# Substitutions in a minibinder against a small ubiquitin-related modifier

The target was a small ubiquitin-related modifier from Lolium.

Target sequence: MSGVTSGGGGGDGRMNVKVKGQDGEEVFFRVKGSTRLKKLMNAYCDHKSMRANSFVFLFDGHRINGEQTPGELEMEEGDTIAAMLPQTGG

Starting binder sequence: MKRVRASLYFAKDGDRLLALIAITEPFEASVEASSEEELLRELASLNVDESTLRRFREAIESVRRSGRDAFLSAEVEIR

Backbone model:
Amino acid sequence: MSGVTSGGGGGDGRMNVKVKGQDGEEVFFRVKGSTRLKKLMNAYCDHKSMRANSFVFLFDGHRINGEQTPGELEMEEGDTIAAMLPQTGG
Amino acid sequence: MKRVRASLYFAKDGDRLLALIAITEPFEASVEASSEEELLRELASLNVDESTLRRFREAIESVRRSGRDAFLSAEVEIR
């Protein structure tokens, strides 16, 4: 049995991040750990034909903001961000 | 190989140019470059026609000139 150590041979430093809407559609983005999530959020809004800031984005149950990055949130390949419409009242 | 509709988002990231591609399937292609020529070369690898590549160039030039984000939709080949 041998241990295998990879020094970055598994890719280009990018990962697939999935955004899942309340409609069940999954939209894939390939981003770096240093990509500001604002870029992904803007791209998602346009994909859904919605205005910027139309969705609240959640990762691991917590709201995320555009100044954060996948690296700061310790995201891994294939992780999912939930996109939800804001609650309109109680 | 198959053709899918992709949503493309073009923006500045500091002094770099960025394109994010949104597709409803997993994909391996990624696009990030420090120059317009490099970015267009990477986008051309998606097997797009010349009219689509011209639209990419126009969007990138608009982002460079104005600093405002640009969006477009195009069919690309993946796999």

All structures and binding changes described here were predicted by computation, and none was observed experimentally.

## Design 1: D13R + L20I + F71A

In the starting binder, the first baseline, D13 grazed target R36, L20 packed against target K39, and F71 rested on target D46. The substitutions were predicted to hurt binding severely, and no reliable complex emerged. Branching at position 20, removal of the ring at 71, or placing arginine near the positive target R36 could each have contributed.

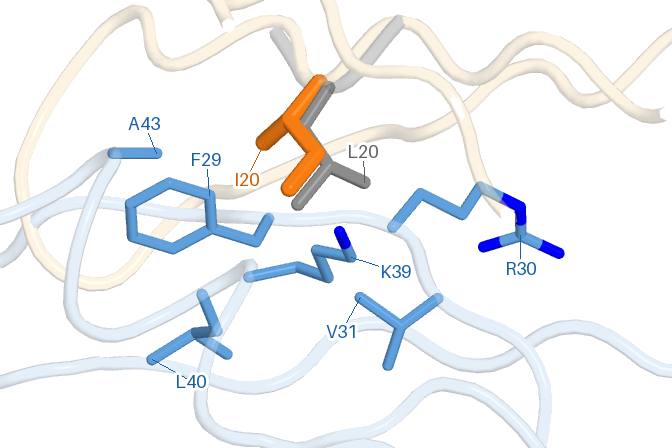
L20I superposed on the baseline pose, with the old side chain gray, the new one orange, and target residues including K39, L40 and A43 blue. Dashes in these pictures mark polar contacts in a single prediction; some don't hold up in repeat predictions, and the text doesn't count them.

## Design 2: A22L + F71T

Binder A22, on strand 2, packed against target F29 and H47, while F71 on strand 4 met target D46. Predicted affinity decreased sharply, and the binder's placement became uncertain. Leucine may have been too large for the space alanine occupied, although threonine also gave up the broad surface of F71.

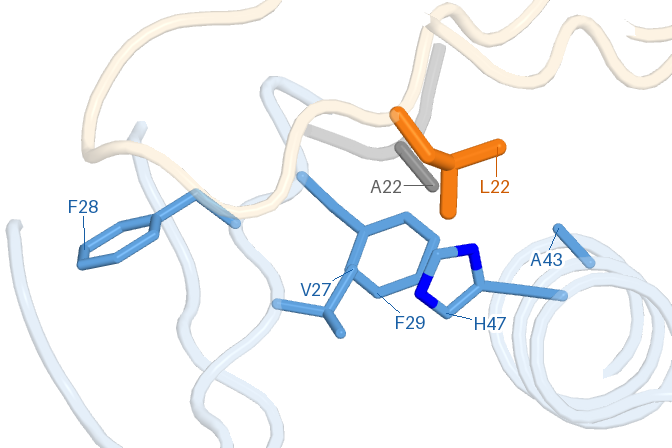
A22L beside target V27, F29 and H47.

## Design 3: F27H + I60V

The binder's loop residue F27 packed on target F28, F29 and R30, and its backbone hydrogen-bonded to target N16. Binder I60, in helix 2, had no lasting target contact. This design was predicted to bind better and became the baseline.

H27 still packed on target F28 and now hydrogen-bonded to its backbone. V60 stayed off the interface, and binder L18 lost its packing on target K39. Histidine offers both a flat ring and polar nitrogens, which plausibly suited an exposed strand edge, though its effect was not separated from that of I60V.

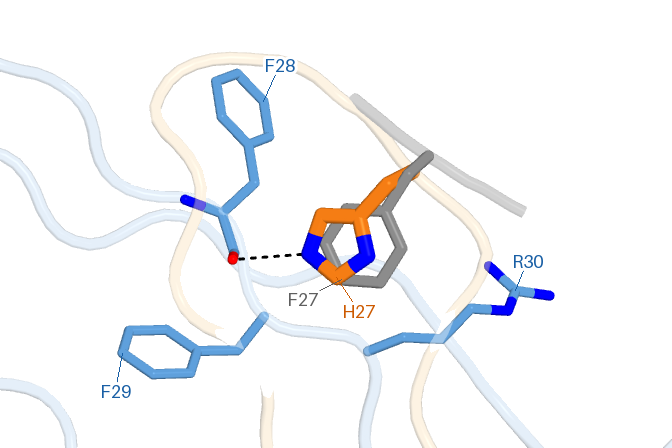
F27H beside target F28, F29 and R30.

## Design 4: P26E + E28Q

In the same binder loop, P26 lay against target F28 and E28 brushed target R30. The pair was predicted to be very harmful, leaving no dependable binding geometry. Proline restrains a loop and presents a nonpolar ring to aromatic neighbors, and glutamate probably replaced neither function. E28Q also removed a negative charge near target R30.

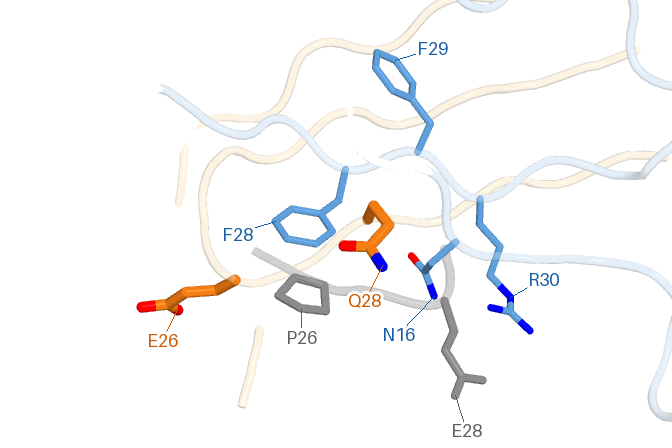
P26E + E28Q superposed on the baseline pose near target F28 and R30.

## Design 5: L20A + E25F + S30A

Binder L20 now packed on target K39, L40 and A43. In the binder's loop, E25 barely reached target F28 and S30 lay against target R30. The design was predicted to bind far worse and could not be placed with confidence. Shortening L20 may have left a gap against the target helix, but the loop substitutions could also have mattered.

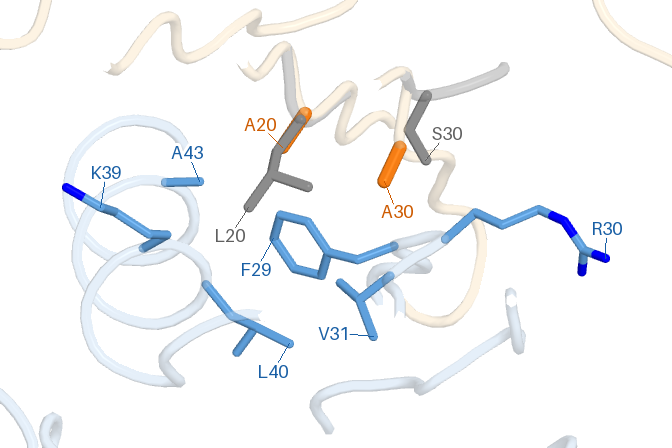
L20A + S30A superposed on the baseline pose near target R30, K39, L40 and A43.

## Design 6: A11V + E32R

Binder A11 on strand 1 touched target K39, and E32 on strand 3 packed on target K32. These substitutions were predicted to destabilize the complex greatly, and no clear pose remained. Arginine beside a lysine would invite repulsion, while branched valine may have crowded target K39.

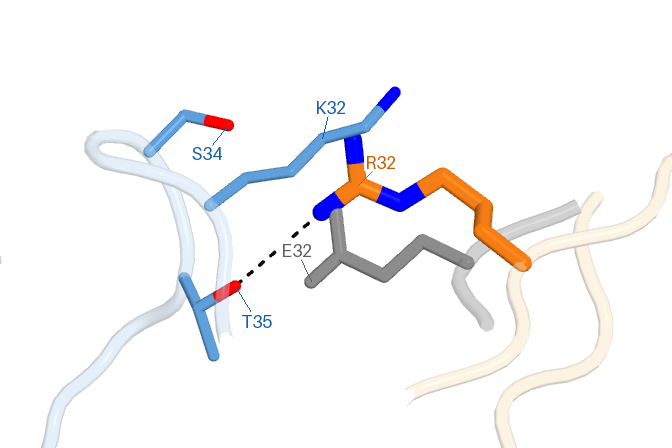
E32R beside target K32, S34 and T35.

## Design 7: E25Y + H27D + V31Q

Binder H27 packed on target F28 and bonded to its backbone, E25 only skimmed that residue, and V31 had no steady partner. A large decrease in affinity was predicted, with no trustworthy complex. Aspartate lacks histidine's ring and normally cannot donate a side-chain hydrogen bond, making H27D a plausible but unproven cause.

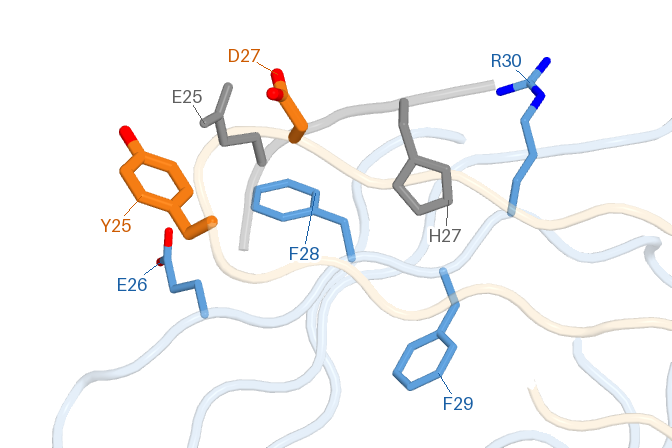
E25Y + H27D superposed on the baseline pose near target E26, F28 and R30.

## Design 8: L20A + I23S + P26L

Binder L20 covered target K39, L40 and A43, I23 formed a backbone-to-backbone hydrogen bond with target F28, and P26 packed on target F28. The combination was expected to hurt badly and gave no convincing pose. Serine retains the backbone groups but favors strands less than isoleucine, so the pairing may have loosened alongside any packing lost at 20 and 26.

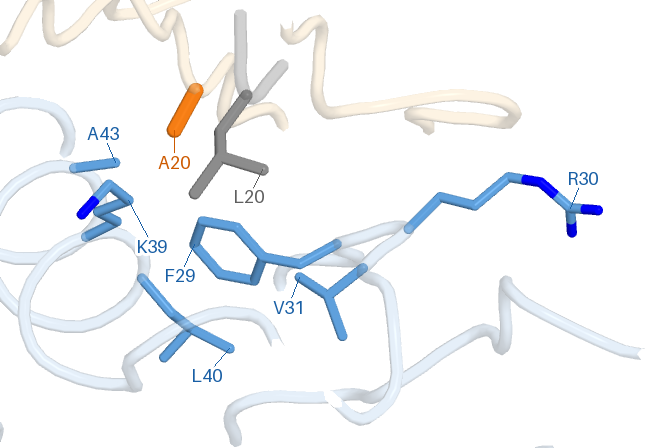
L20A beside target K39, L40 and A43.

## Design 9: K12R + P26I + E32Q

The backbone of binder K12 hydrogen-bonded to target K39, while P26 and E32 packed on target F28 and K32, respectively. Binding was predicted to be much worse, and the pose was unresolved. Glutamate, leucine and isoleucine at 26 had now all accompanied large losses, suggesting that proline's shape mattered beyond its greasiness. Neutralizing E32 offered another explanation.

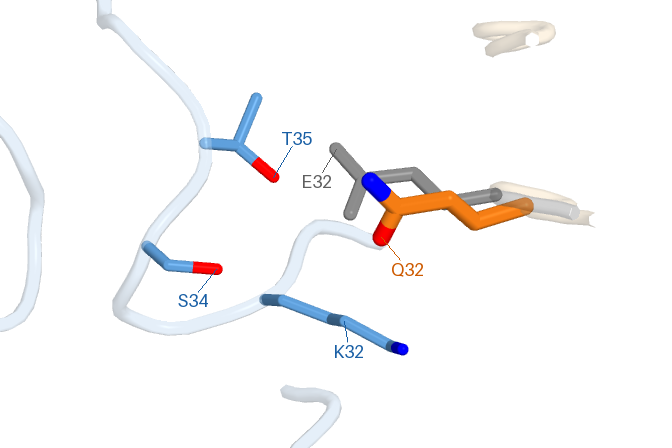
E32Q superposed on the baseline pose near target K32, S34 and T35.

## Design 10: S7T + R16K + V31K

Binder S7, on strand 1, packed on and hydrogen-bonded to target H47. Binder R16 sat near the like-charged target K32, and V31 made no steady contact. Predicted affinity fell steeply.

T7 kept serine's contacts, and neither new lysine engaged the target. Binder E28 and E32 gained salt bridges to target R30 and K32, and F71 reached target N42. However, binder Y9 lost its hydrogen bond to target N42, and L20 lost its packing on target A43. The fit against the helix may have suffered, but these mixed changes did not clearly explain so large a drop.

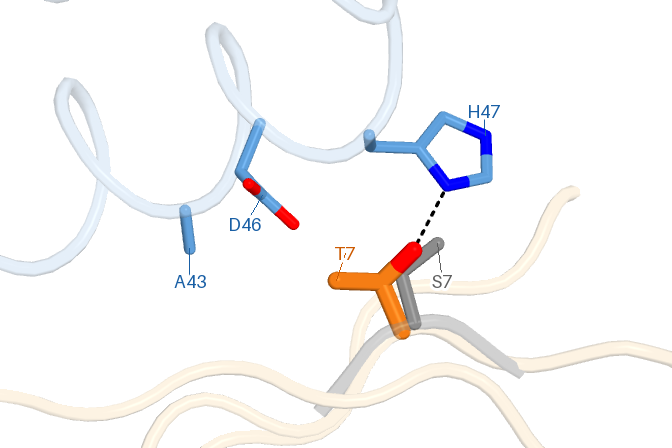
S7T beside target A43, D46 and H47.

## Design 11: Y9E + R16M + D69N

Binder Y9 spread across target K39, N42 and A43 and hydrogen-bonded to N42. Binder R16 lay near target K32, and D69 lightly touched target K39 and N42. The substitutions were predicted to be strongly harmful, with no credible complex. Losing tyrosine's broad ring probably outweighed any relief of repulsion at 16, and D69N also removed an acid near target K39.

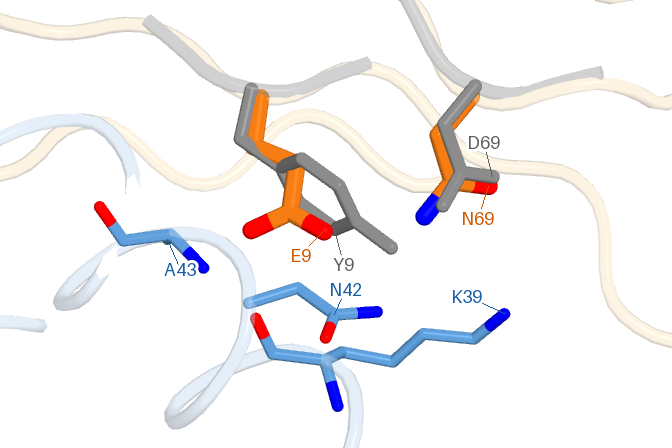
Y9E + D69N superposed on the baseline pose near target K39, N42 and A43.

## Design 12: D13E + A29L + R57K

Binder D13, on strand 1, packed against target K39. Neither A29 in the loop nor R57 in helix 2 touched the target consistently. These substitutions were expected to help and were carried into a new baseline.

E13 kept the packing on target K39, added packing on target R36 and hydrogen-bonded to the R36 backbone. L29 just reached target R30, while K57 stayed clear. Glutamate's extra reach with the same charge may have suited this basic patch, though no design tested it alone.

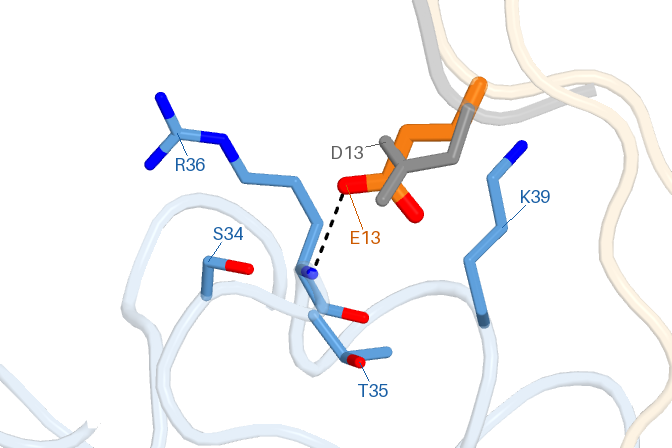
D13E beside target T35, R36 and K39.

## Design 13: S7R + E28Y

Binder S7 still packed on and hydrogen-bonded to target H47, and E28 grazed target R30. The design was predicted to bind much worse.

R7 traded the contacts with target H47 for packing and a salt bridge with target D46. Y28 only brushed target N16 and F28, and binder H27 lost both its packing and its hydrogen bond with target F28. The new salt bridge apparently could not repay these losses.

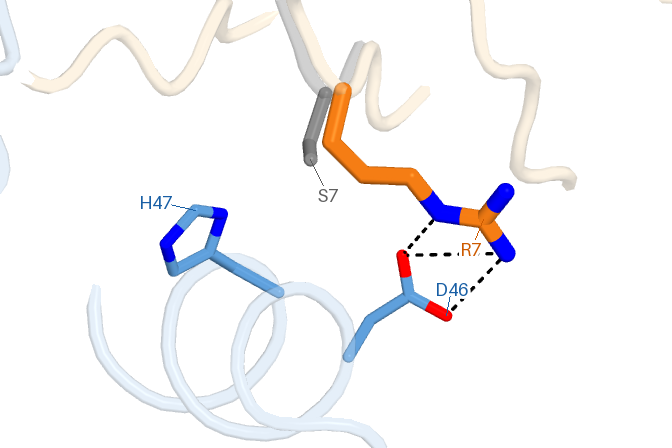
S7R beside target D46 and H47.

## Design 14: A11F + E25D + E32H

Binder A11 packed on target K39, E25 skimmed target F28, and E32 lay against target K32. The complex was predicted to be greatly destabilized and had no well-defined arrangement. As in design 6, enlarging position 11 coincided with removing the acid at 32, so crowding and lost attraction could not be told apart.

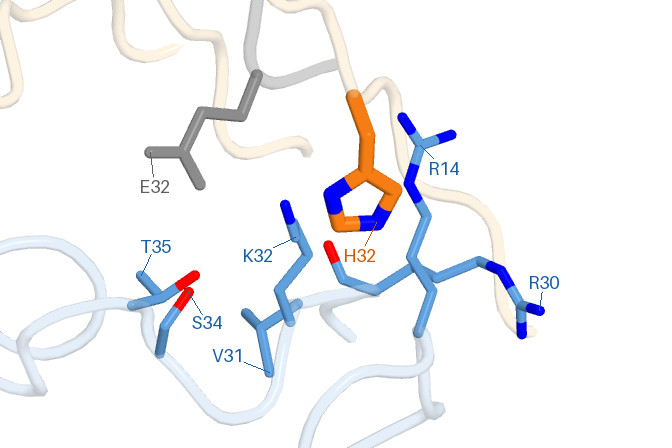
E32H superposed on the baseline pose near target R14, R30 and K32.

## Design 15: L20F + E25R

Binder L20 sat against target K39, L40 and A43, with E25 at the fringe of target F28. Predicted affinity dropped heavily, and no pose could be trusted. Alanine, isoleucine and phenylalanine at 20 had all appeared in much poorer designs, consistent with a site that fitted leucine's size and shape. Here, charge reversal at 25 could also have contributed.

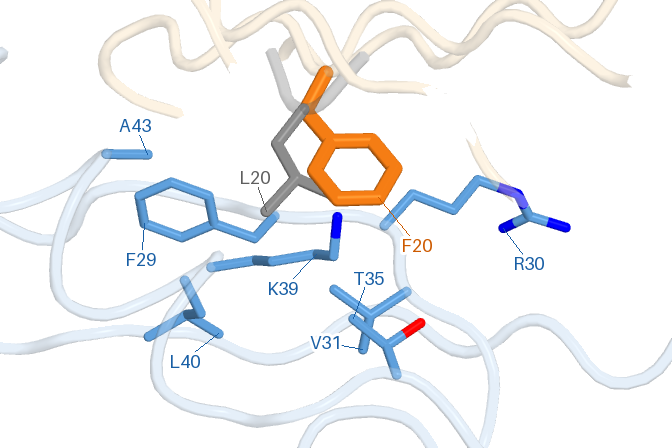
L20F beside target V31, K39, L40 and A43.

## Design 16: A22G + V48P + S73E

Binder A22 packed on target F29 and H47, whereas V48 in a loop and S73 on strand 4 lacked steady contacts. Predicted affinity increased, and this design became the baseline.

G22 only lightly touched target V27, F28 and F29, E73 brushed target H47, and P48 stayed off the interface. Binder D69 gained a salt bridge to target K39, while S30 and F71 gained packing on target R14 and H47, respectively. Binder K12 lost its backbone bond to target K39, and R16 no longer sat close to target K32. Removing the methyl group at 22 may have let the surfaces settle together, which would fit the poor result with leucine, but the other substitutions may share the credit.

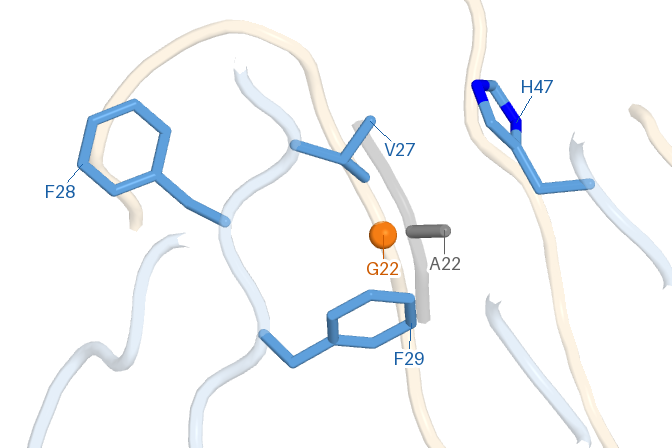
A22G beside target V27, F28, F29 and H47.

## Design 17: I21M + E25D + L29F

Binder I21, on strand 2, grazed target F28, F29 and R30. In the loop, E25 and L29 barely reached target F28 and R30, respectively. The substitutions were predicted to be harmless but no real help, so the baseline stood.

All the new side chains kept the same marginal contacts. Binder L18 regained packing on target K39, and the S30 backbone bonded to target R14. Meanwhile, binder T24 and S30 lost packing on target E25 and R14, and D69 lost its salt bridge. These shifts may have canceled out. Tolerance of E25D here suggested that it was not the main problem in design 14.

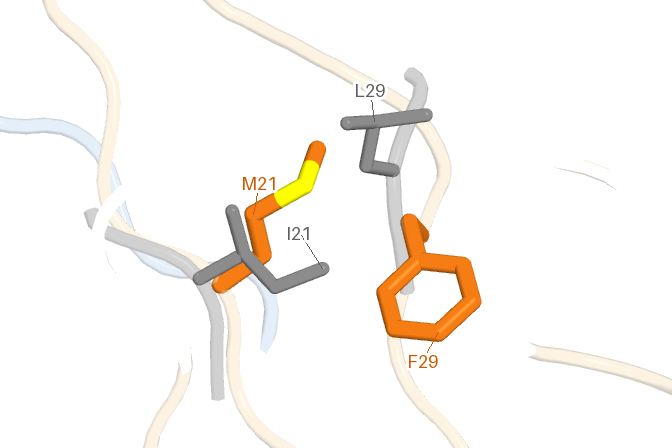
I21M + L29F, with no target residue near enough to be drawn.

## The final design

Design 16 was the best overall and was predicted, with a confidently modeled interface, to bind far better than the starting binder. It carried D13E + A22G + F27H + A29L + V48P + R57K + I60V + S73E.

Final sequence: MKRVRASLYFAKEGDRLLALIGITEPHELSVEASSEEELLRELASLNPDESTLRRFKEAVESVRRSGRDAFLEAEVEIR

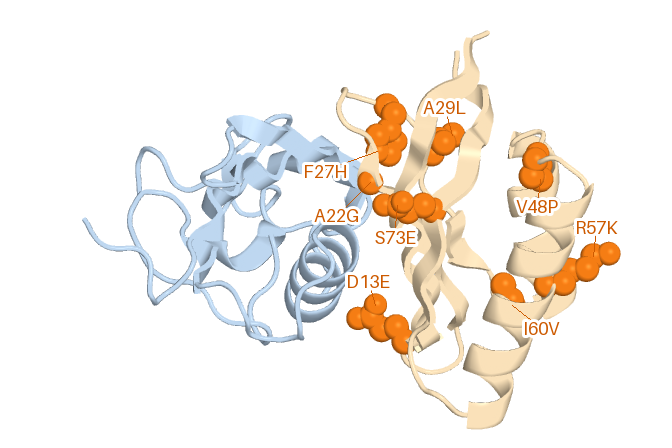
The final complex, with the target pale blue, the binder pale orange, and side chains that differ from the start as orange spheres.

## What this target wants

Because substitutions always came in groups, preferences at single positions remain inferences. Along the target's helix, the predictions favored binder Y9 for packing and a hydrogen bond to target N42, leucine at 20 and a small alanine at 11 against target K39, serine at 7 for target H47, and an aromatic F71 over target D46 and H47.

At the target's strand edge, they favored backbone pairing between binder I23 and target F28, supported by proline at 26 and a ring capable of hydrogen bonding at 27. Binder T24 packed on target E25, and S30 engaged target R14 and R30. Position 22 appeared to need very little side chain.

Around these contacts, the predictions favored acids facing the target's basic residues: binder E28, E32 and D69 paired with target R30, K32 and K39, respectively. Glutamate at 13 accompanied a predicted gain, although its contacts were not prominent in the final model. The predictions argued against adding bulk at 11 or 22, replacing Y9, L20, P26 or F71, removing those acids, or gaining a salt bridge at the expense of established packing and hydrogen bonds.